Fitting a minibinder to an HPt domain-containing protein

This site mixes leucines and aromatic rings with charged side chains and backbone groups, so a binder must cover greasy surface without stranding polar atoms. The target is a histidine-containing phosphotransfer (HPt) domain-containing protein from Electrothrix, and the binder is a helical miniprotein of 81 residues. All structures and binding effects here are computed, and none is measured.

Target sequence: MSEKLPRSLPCLDIQAGIKQLEGNKDLYIKLLKKFAECNHDLAKKITDNLANNEEKKARIQAHSTKGVSGSLGATELYLASAALEIAITQGKTENALQDFATILKTVLRSIAALLHDLEDNDPAPTTEKDVDLDILLPLLEKLDAYLRVGDFNALGCYVNLQKIVRNTVVTEEVNTWEAYINRFEYKQVAEKLAMLQIRLRNRTF

Starting binder: NEEEEEETLERMMENIKKQLKYVRKKKKDDDDDRERAIRRILRRARIELIPFMILNPIDAEVAEKANKRYEELIREVRRRR

Here is the predicted structure of the unmutated complex.
């Protein structure tokens, strides 16, 4: 299934962000959603850390935001984060923090707009669909191969798998693997995957 | 909690080392192919720091440690050239 994404939104270069993830659109969308969920109050947290003389924590937050925003295609937030990191070490933070907060708010609004638009074009399923083994089995084999050697492409492969099995009899089982993959517990996922492969080949659900 | 975040970081670093060990063993007879595969692994690991920091709510100090450990890994690989 292919979706048309806009090339950009305010302060968010979507095409560049997807390119940083080697073209994995589904992973990009998942990471944007999680970024927004985890960072909606980040400007306040940095402000509070500076007010409490926790300058090292504030600097690390700015530094981490710089790394993440550059990789997600948020170039303006990258630059504001870099400027804020420098401003914290220099002790002159007010303007840099205000700029950071303004740009962060714009990025979060762009993420919210993108996610809302995608939900409108992918409505909630009304009926459970059949499992397509011709698609599912090769994808499971691909994921297994990544898990065995510790290849980080396992995450992107899992996100694609999660989308493929949505609204099928295996949805909930596959969803339980997410926490393990996010924590790099690949052996446990490989064991669960092998059990599912056996059941699918024996036509047992 | 900070202990769970440290364990996740350690598993990430172990996976990088596992991939490097695998490539060094499997491509020991072709220096150029081995070097390309090592660069690919390190580039992928840098990209995976982003999902790690987003998908695992981590303390700011753990995030700093993760970045420093990645930079040390890069320097170590470059010294072996």

Each mutant is built on and compared with the incumbent, the best design so far. Edits are always to the binder.

1. Q: Binder K18 hydrogen-bonds to the target's R148 backbone and rests on its V149, binder Y22 grazes V149, and binder A60 meets target I60. Which way, if any, do K18→P, Y22→A and A60→L move predicted binding? A: It stays about level, and the incumbent remains. P18 and A22 make no lasting contact, while L60 reaches target R59, I60 and H63. Gains and losses may cancel.

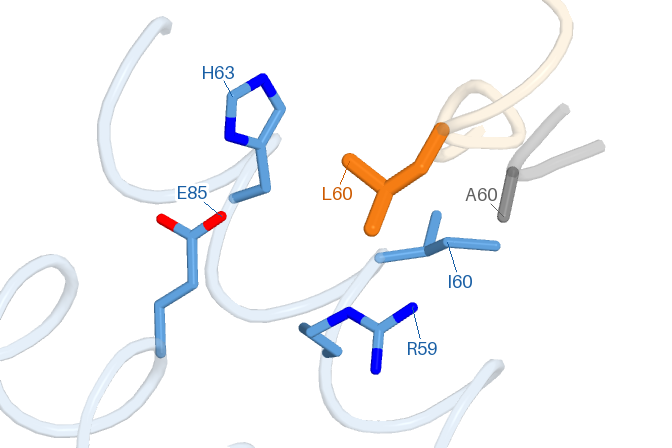
A60→L near target R59, I60 and H63, with the old binder laid onto the new pose, the old side chain gray, the new one orange and target residues blue. Throughout, dashed lines are the polar contacts of just the one model drawn; the text follows the consensus of the predictions, so the two can differ.

2. Q: Binder M12 lies against target F152 and F184, binder F52 against F184, and binder E61 just brushes target K56 and I60. Are M12→Y, F52→W and E61→Q likely to hurt the interaction? A: Yes, they are predicted to hurt it, and are dropped. No reliable bound structure emerges. Two bulkier rings may crowd target F184, but no edit can be blamed individually.

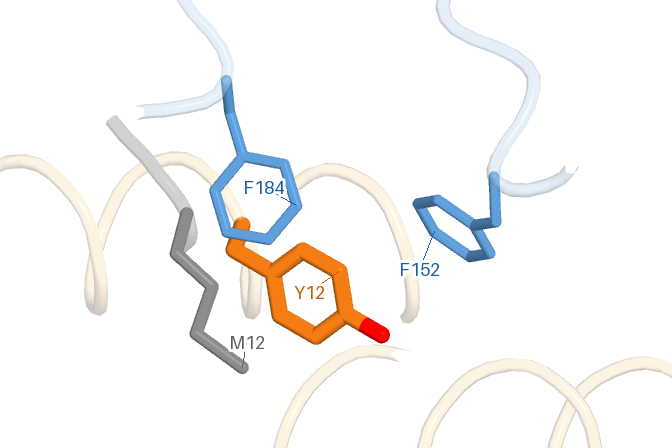
M12→Y beside target F152 and F184.

3. Q: Binder E48 leans on target F152. Could E48→D weaken the interaction? A: Unlikely; predicted binding stays similar, so E48 is retained. D48 still touches that ring, suggesting that an acid one carbon shorter serves about as well.

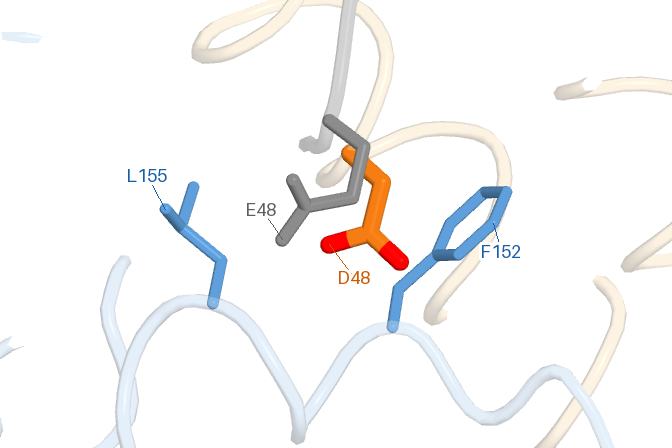
E48→D beside target F152 and L155.

4. Q: Binder R11 forms a salt bridge with target E185, hydrogen-bonds to the target's R183 backbone and lies along its F184. Is R11→Y good or bad for predicted binding? A: Bad, and R11 stays. The mutant cannot be placed with confidence. Tyrosine has no positive charge to offer target E185, which plausibly accounts for the loss.

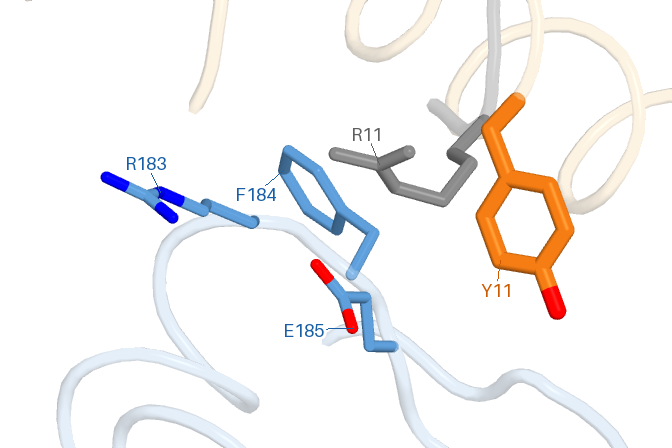
R11→Y near target R183, F184 and E185, with the mutant laid onto the earlier pose.

5. Q: Binder N67, in the third helix, only grazes target H63. In what direction, if any, does N67→T move predicted binding? A: Upward, making this the incumbent. T67 has no lasting target contact. Elsewhere, binder I47, E48 and F52 gain contacts with target F152, F184 and R183 respectively, while binder R11 and M12 lose some. These shifts do not clearly explain the gain.

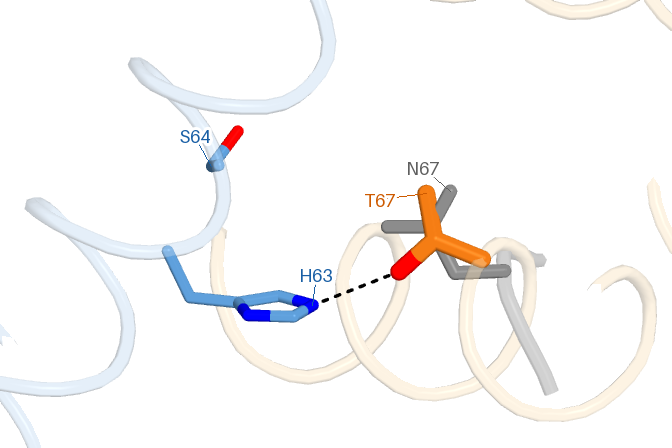
N67→T near target H63 and S64.

6. Q: Binder I50, in the second helix, sits against target S71. Is I50→G likely to hurt the interaction? A: No, it is predicted to help, and is carried forward. G50 hardly reaches the serine, and binder R11 recovers its hold on target R183 and F184. Removing a branched, greasy group from beside a small polar residue may let the binder settle better.

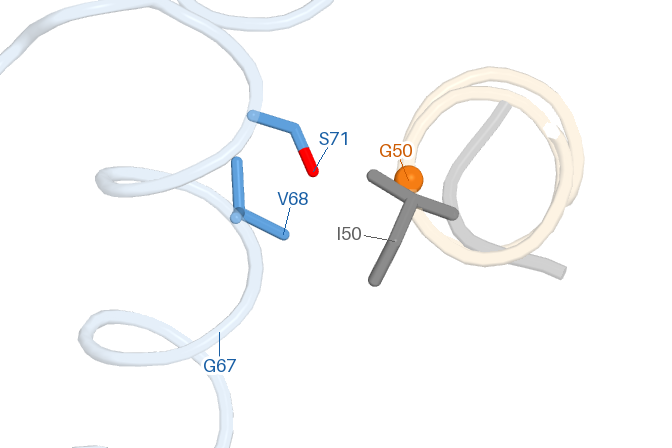
I50→G near target G67, V68 and S71.

7. Q: Binder Q19 hydrogen-bonds to the backbone of target G150, and binder L55 nestles among target L31, K34, L155 and N182. Could Q19→N with L55→A weaken the interaction? A: Yes, the predicted weakening is large, and both are discarded. No dependable complex is found. A shorter amide may miss the backbone, and alanine may leave a greasy hollow unfilled; either or both could be responsible.

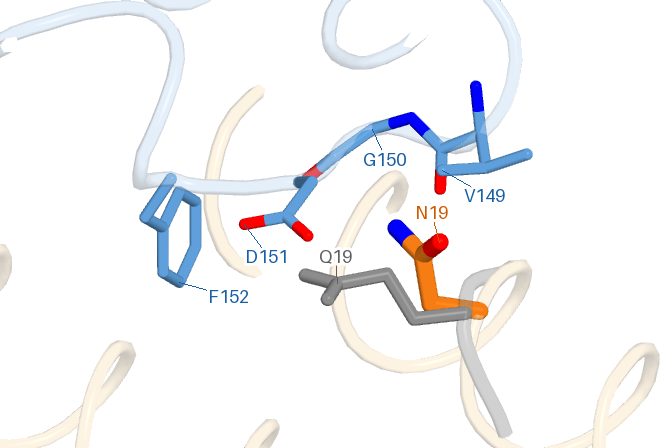
Q19→N near target G150, D151 and F152, with the mutant laid onto the earlier pose.

8. Q: Binder E48 now touches target F152 and F184, and binder N56 hydrogen-bonds to the target's N182 backbone. Are E48→S and N56→Q good or bad for predicted binding? A: Very bad; the incumbent stands. The bound arrangement is uncertain. Serine may cover too little of the rings, or glutamine may overshoot its backbone partner.

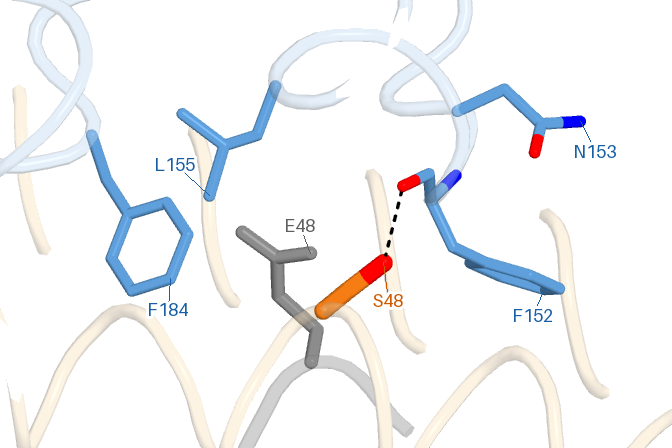
E48→S near target F152, L155 and F184.

9. Q: Binder R43 pairs its charge with target E22, binder I47 rests against that glutamate, and binder N56 bonds to the target's N182 backbone. Where do R43→I, I47→L and N56→F take predicted binding? A: Sharply downward, so none is kept. The mutant has no trustworthy placement. The side chains at 43 and 56 can no longer make a salt bridge or hydrogen bond, a likely cost, though the edits are not separated.

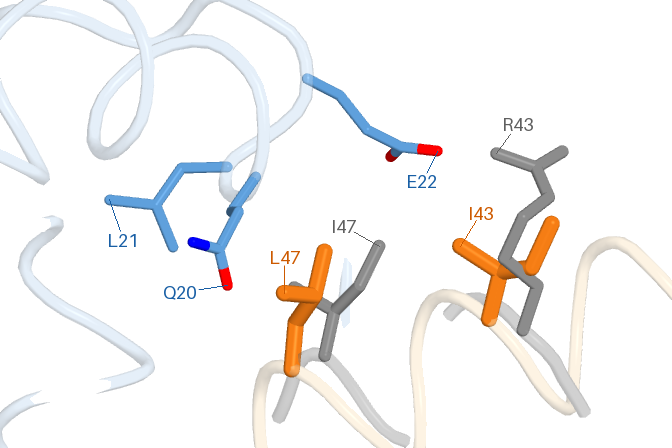
I47→L and R43→I near target Q20, L21 and E22, with the mutant laid onto the earlier pose.

10. Q: Binder P57, in a loop, skims target C38, and binder E64 forms a salt bridge with target R59. Are P57→N and E64→M likely to hurt the interaction? A: No, together they are expected to help, and join the incumbent. N57 settles against target C38, M64 lies on target I60 and H63, and binder N56 fits closer to target N182. Better packing may outweigh the lost salt bridge, though neither edit earns sole credit.

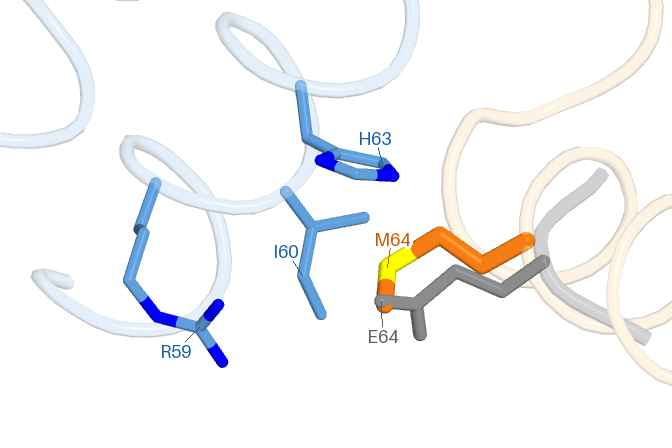
E64→M beside target R59, I60 and H63.

11. Q: Binder N56 both hydrogen-bonds to the backbone of target N182 and fits against that residue. Could N56→A weaken the interaction? A: Yes, it is predicted to weaken it greatly, and N56 stays. A56 makes a backbone-to-backbone hydrogen bond with target N182, but the side-chain contact goes, and binder T8 and R11 lose contacts with target R183 and F184 respectively. The asparagine side chain seems to steady this whole stretch.

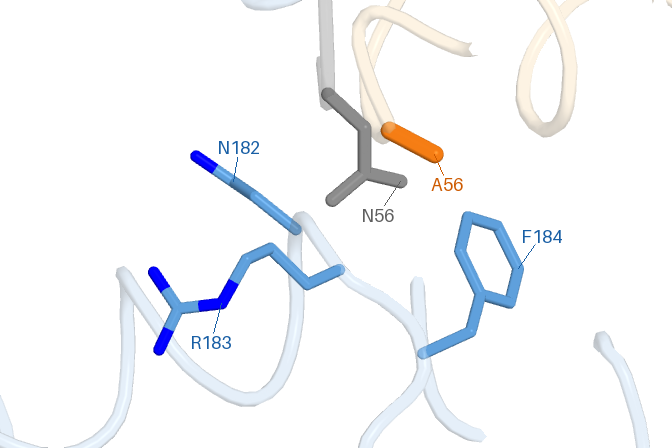
N56→A near target N182, R183 and F184.

12. Q: Binder R44 hydrogen-bonds to target N153 and the F152 backbone, binder E48 touches target F152 and F184, and binder N56 holds target N182. Are R44→T, E48→L and N56→S good or bad for predicted binding? A: Bad, and all are dropped. T44 and L48 touch only target F152. S56 still bonds to the target's N182 backbone but no longer fits against the residue. The lost hydrogen bonds at 44 and looser packing may both contribute.

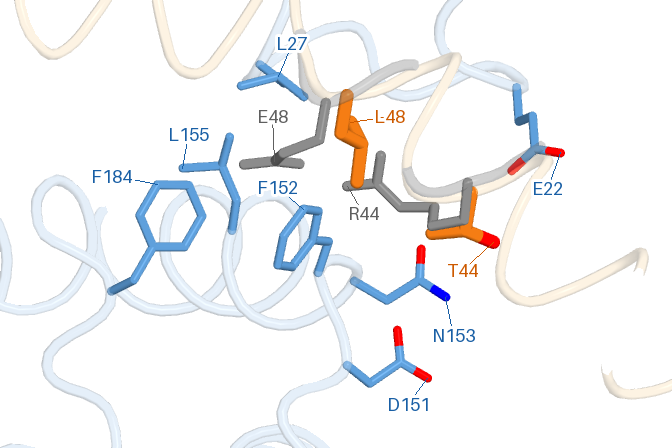
R44→T and E48→L near target E22, F152, N153 and F184.

13. Q: Binder T8 touches target R183 and F184, binder N15 touches target G150 and F152, and binder R40 has no lasting partner. Which way, if any, do T8→A, N15→L and R40→Y move predicted binding? A: Upward, and all three enter the incumbent. A8 keeps target R183, L15 fits among target F152, F184 and Y186, and Y40 hydrogen-bonds to target D151 and N153. Binder R43 and R44 gain salt bridges to target E22, while binder K18 lets go. Leucine plausibly suits the aromatic cluster, and tyrosine its polar rim, but the credit is shared.

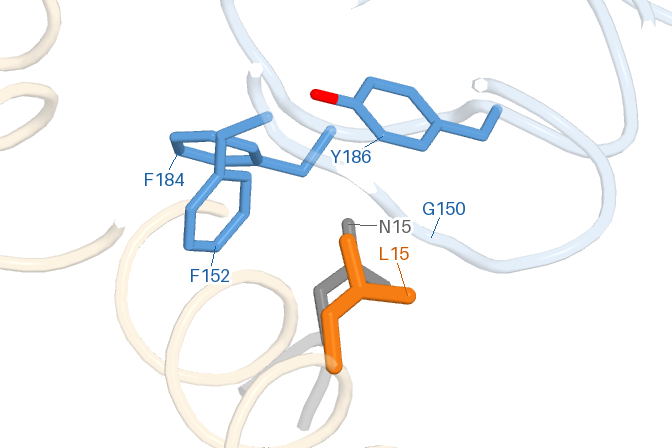
N15→L beside target G150, F152, F184 and Y186.

14. Q: Binder P51 rests on target L31 and L155. Is P51→S likely to hurt the interaction? A: Yes, it is expected to, so P51 remains. S51 only brushes the surrounding leucines, and binder Y40 loses its hydrogen bond to target D151. Proline's nonpolar ring probably fills this greasy spot better than a hydroxyl can.

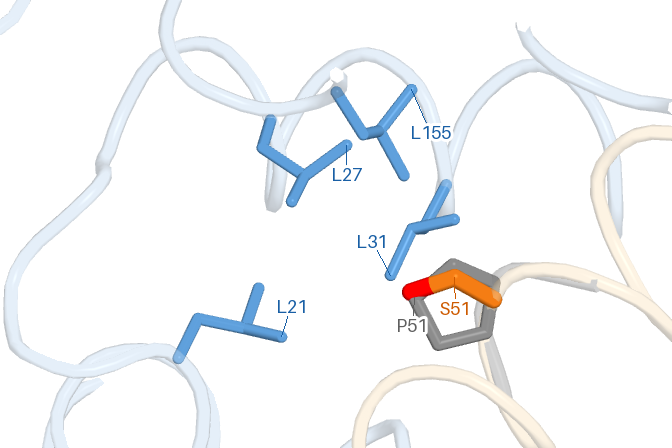
P51→S near target L21, L27, L31 and L155.

15. Q: Binder M12 touches target F152 and F184, binder F52 touches F184, and binder L55 meets target K30, L31, L155 and N182. Could M12→A, F52→Y and L55→I weaken the interaction? A: Yes, weaker binding is predicted, and the incumbent stands. A12 still reaches both rings and Y52 adds a hydrogen bond to the target's N182 backbone, but I55 loses N182, and binder R11 and E48 slip off target F184. Poorer packing may outweigh the added bond; the individual effects are unresolved.

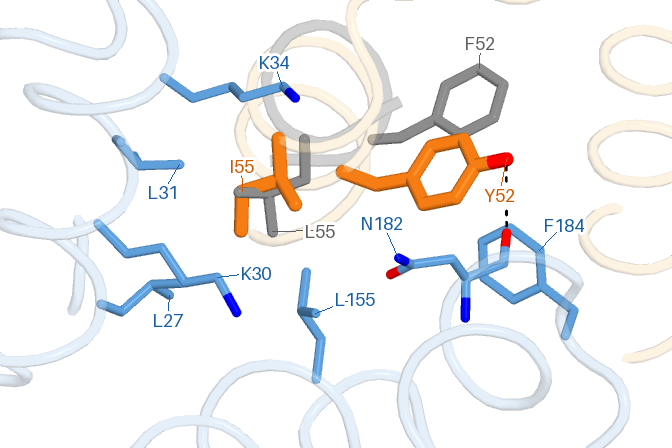
L55→I and F52→Y near target L31, L155, N182 and F184.

The best design overall is mutant 13, predicted to bind far better than the start. It carries T8→A, N15→L, R40→Y, I50→G, P57→N, E64→M and N67→T.

Final binder: NEEEEEEALERMMELIKKQLKYVRKKKKDDDDDRERAIRYILRRARIELGPFMILNNIDAEVAMKATKRYEELIREVRRRR

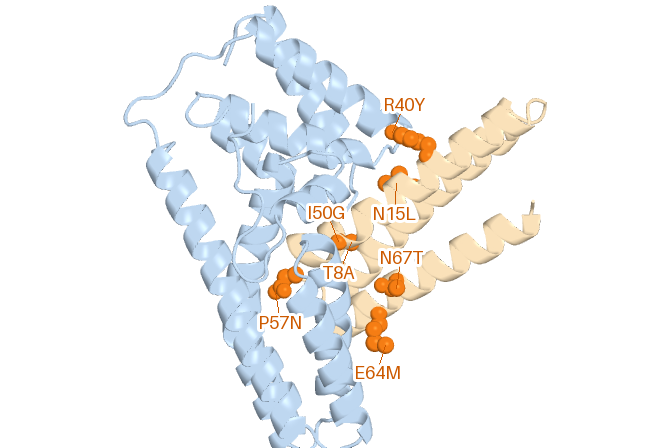
The whole final complex, with the target pale blue, the binder pale orange and side chains that differ from the start as orange spheres.

The predictions favor close nonpolar packing edged by well-placed polar groups. Binder M12, L15, I16 and F52 cover the target's aromatic cluster of F152, F184 and Y186, with glutamate or aspartate acceptable at binder position 48. Binder P51, I54 and L55 fill the greasy surface around target L31 and L155. At the edges, the predictions favor binder N56 against target N182, R11 opposite target E185, R43 and R44 opposite target E22, and Y40 beside target D151 and N153. Glycine is preferred to isoleucine at binder position 50, and M64 covers target I60 and H63.

The clearest edits to avoid, each tested alone, are N56→A, R11→Y and P51→S. Mutants that alter binder M12 and F52, shorten Q19, replace L55, or remove R43 or R44 are also predicted to bind less well, but those warnings rest on combined edits.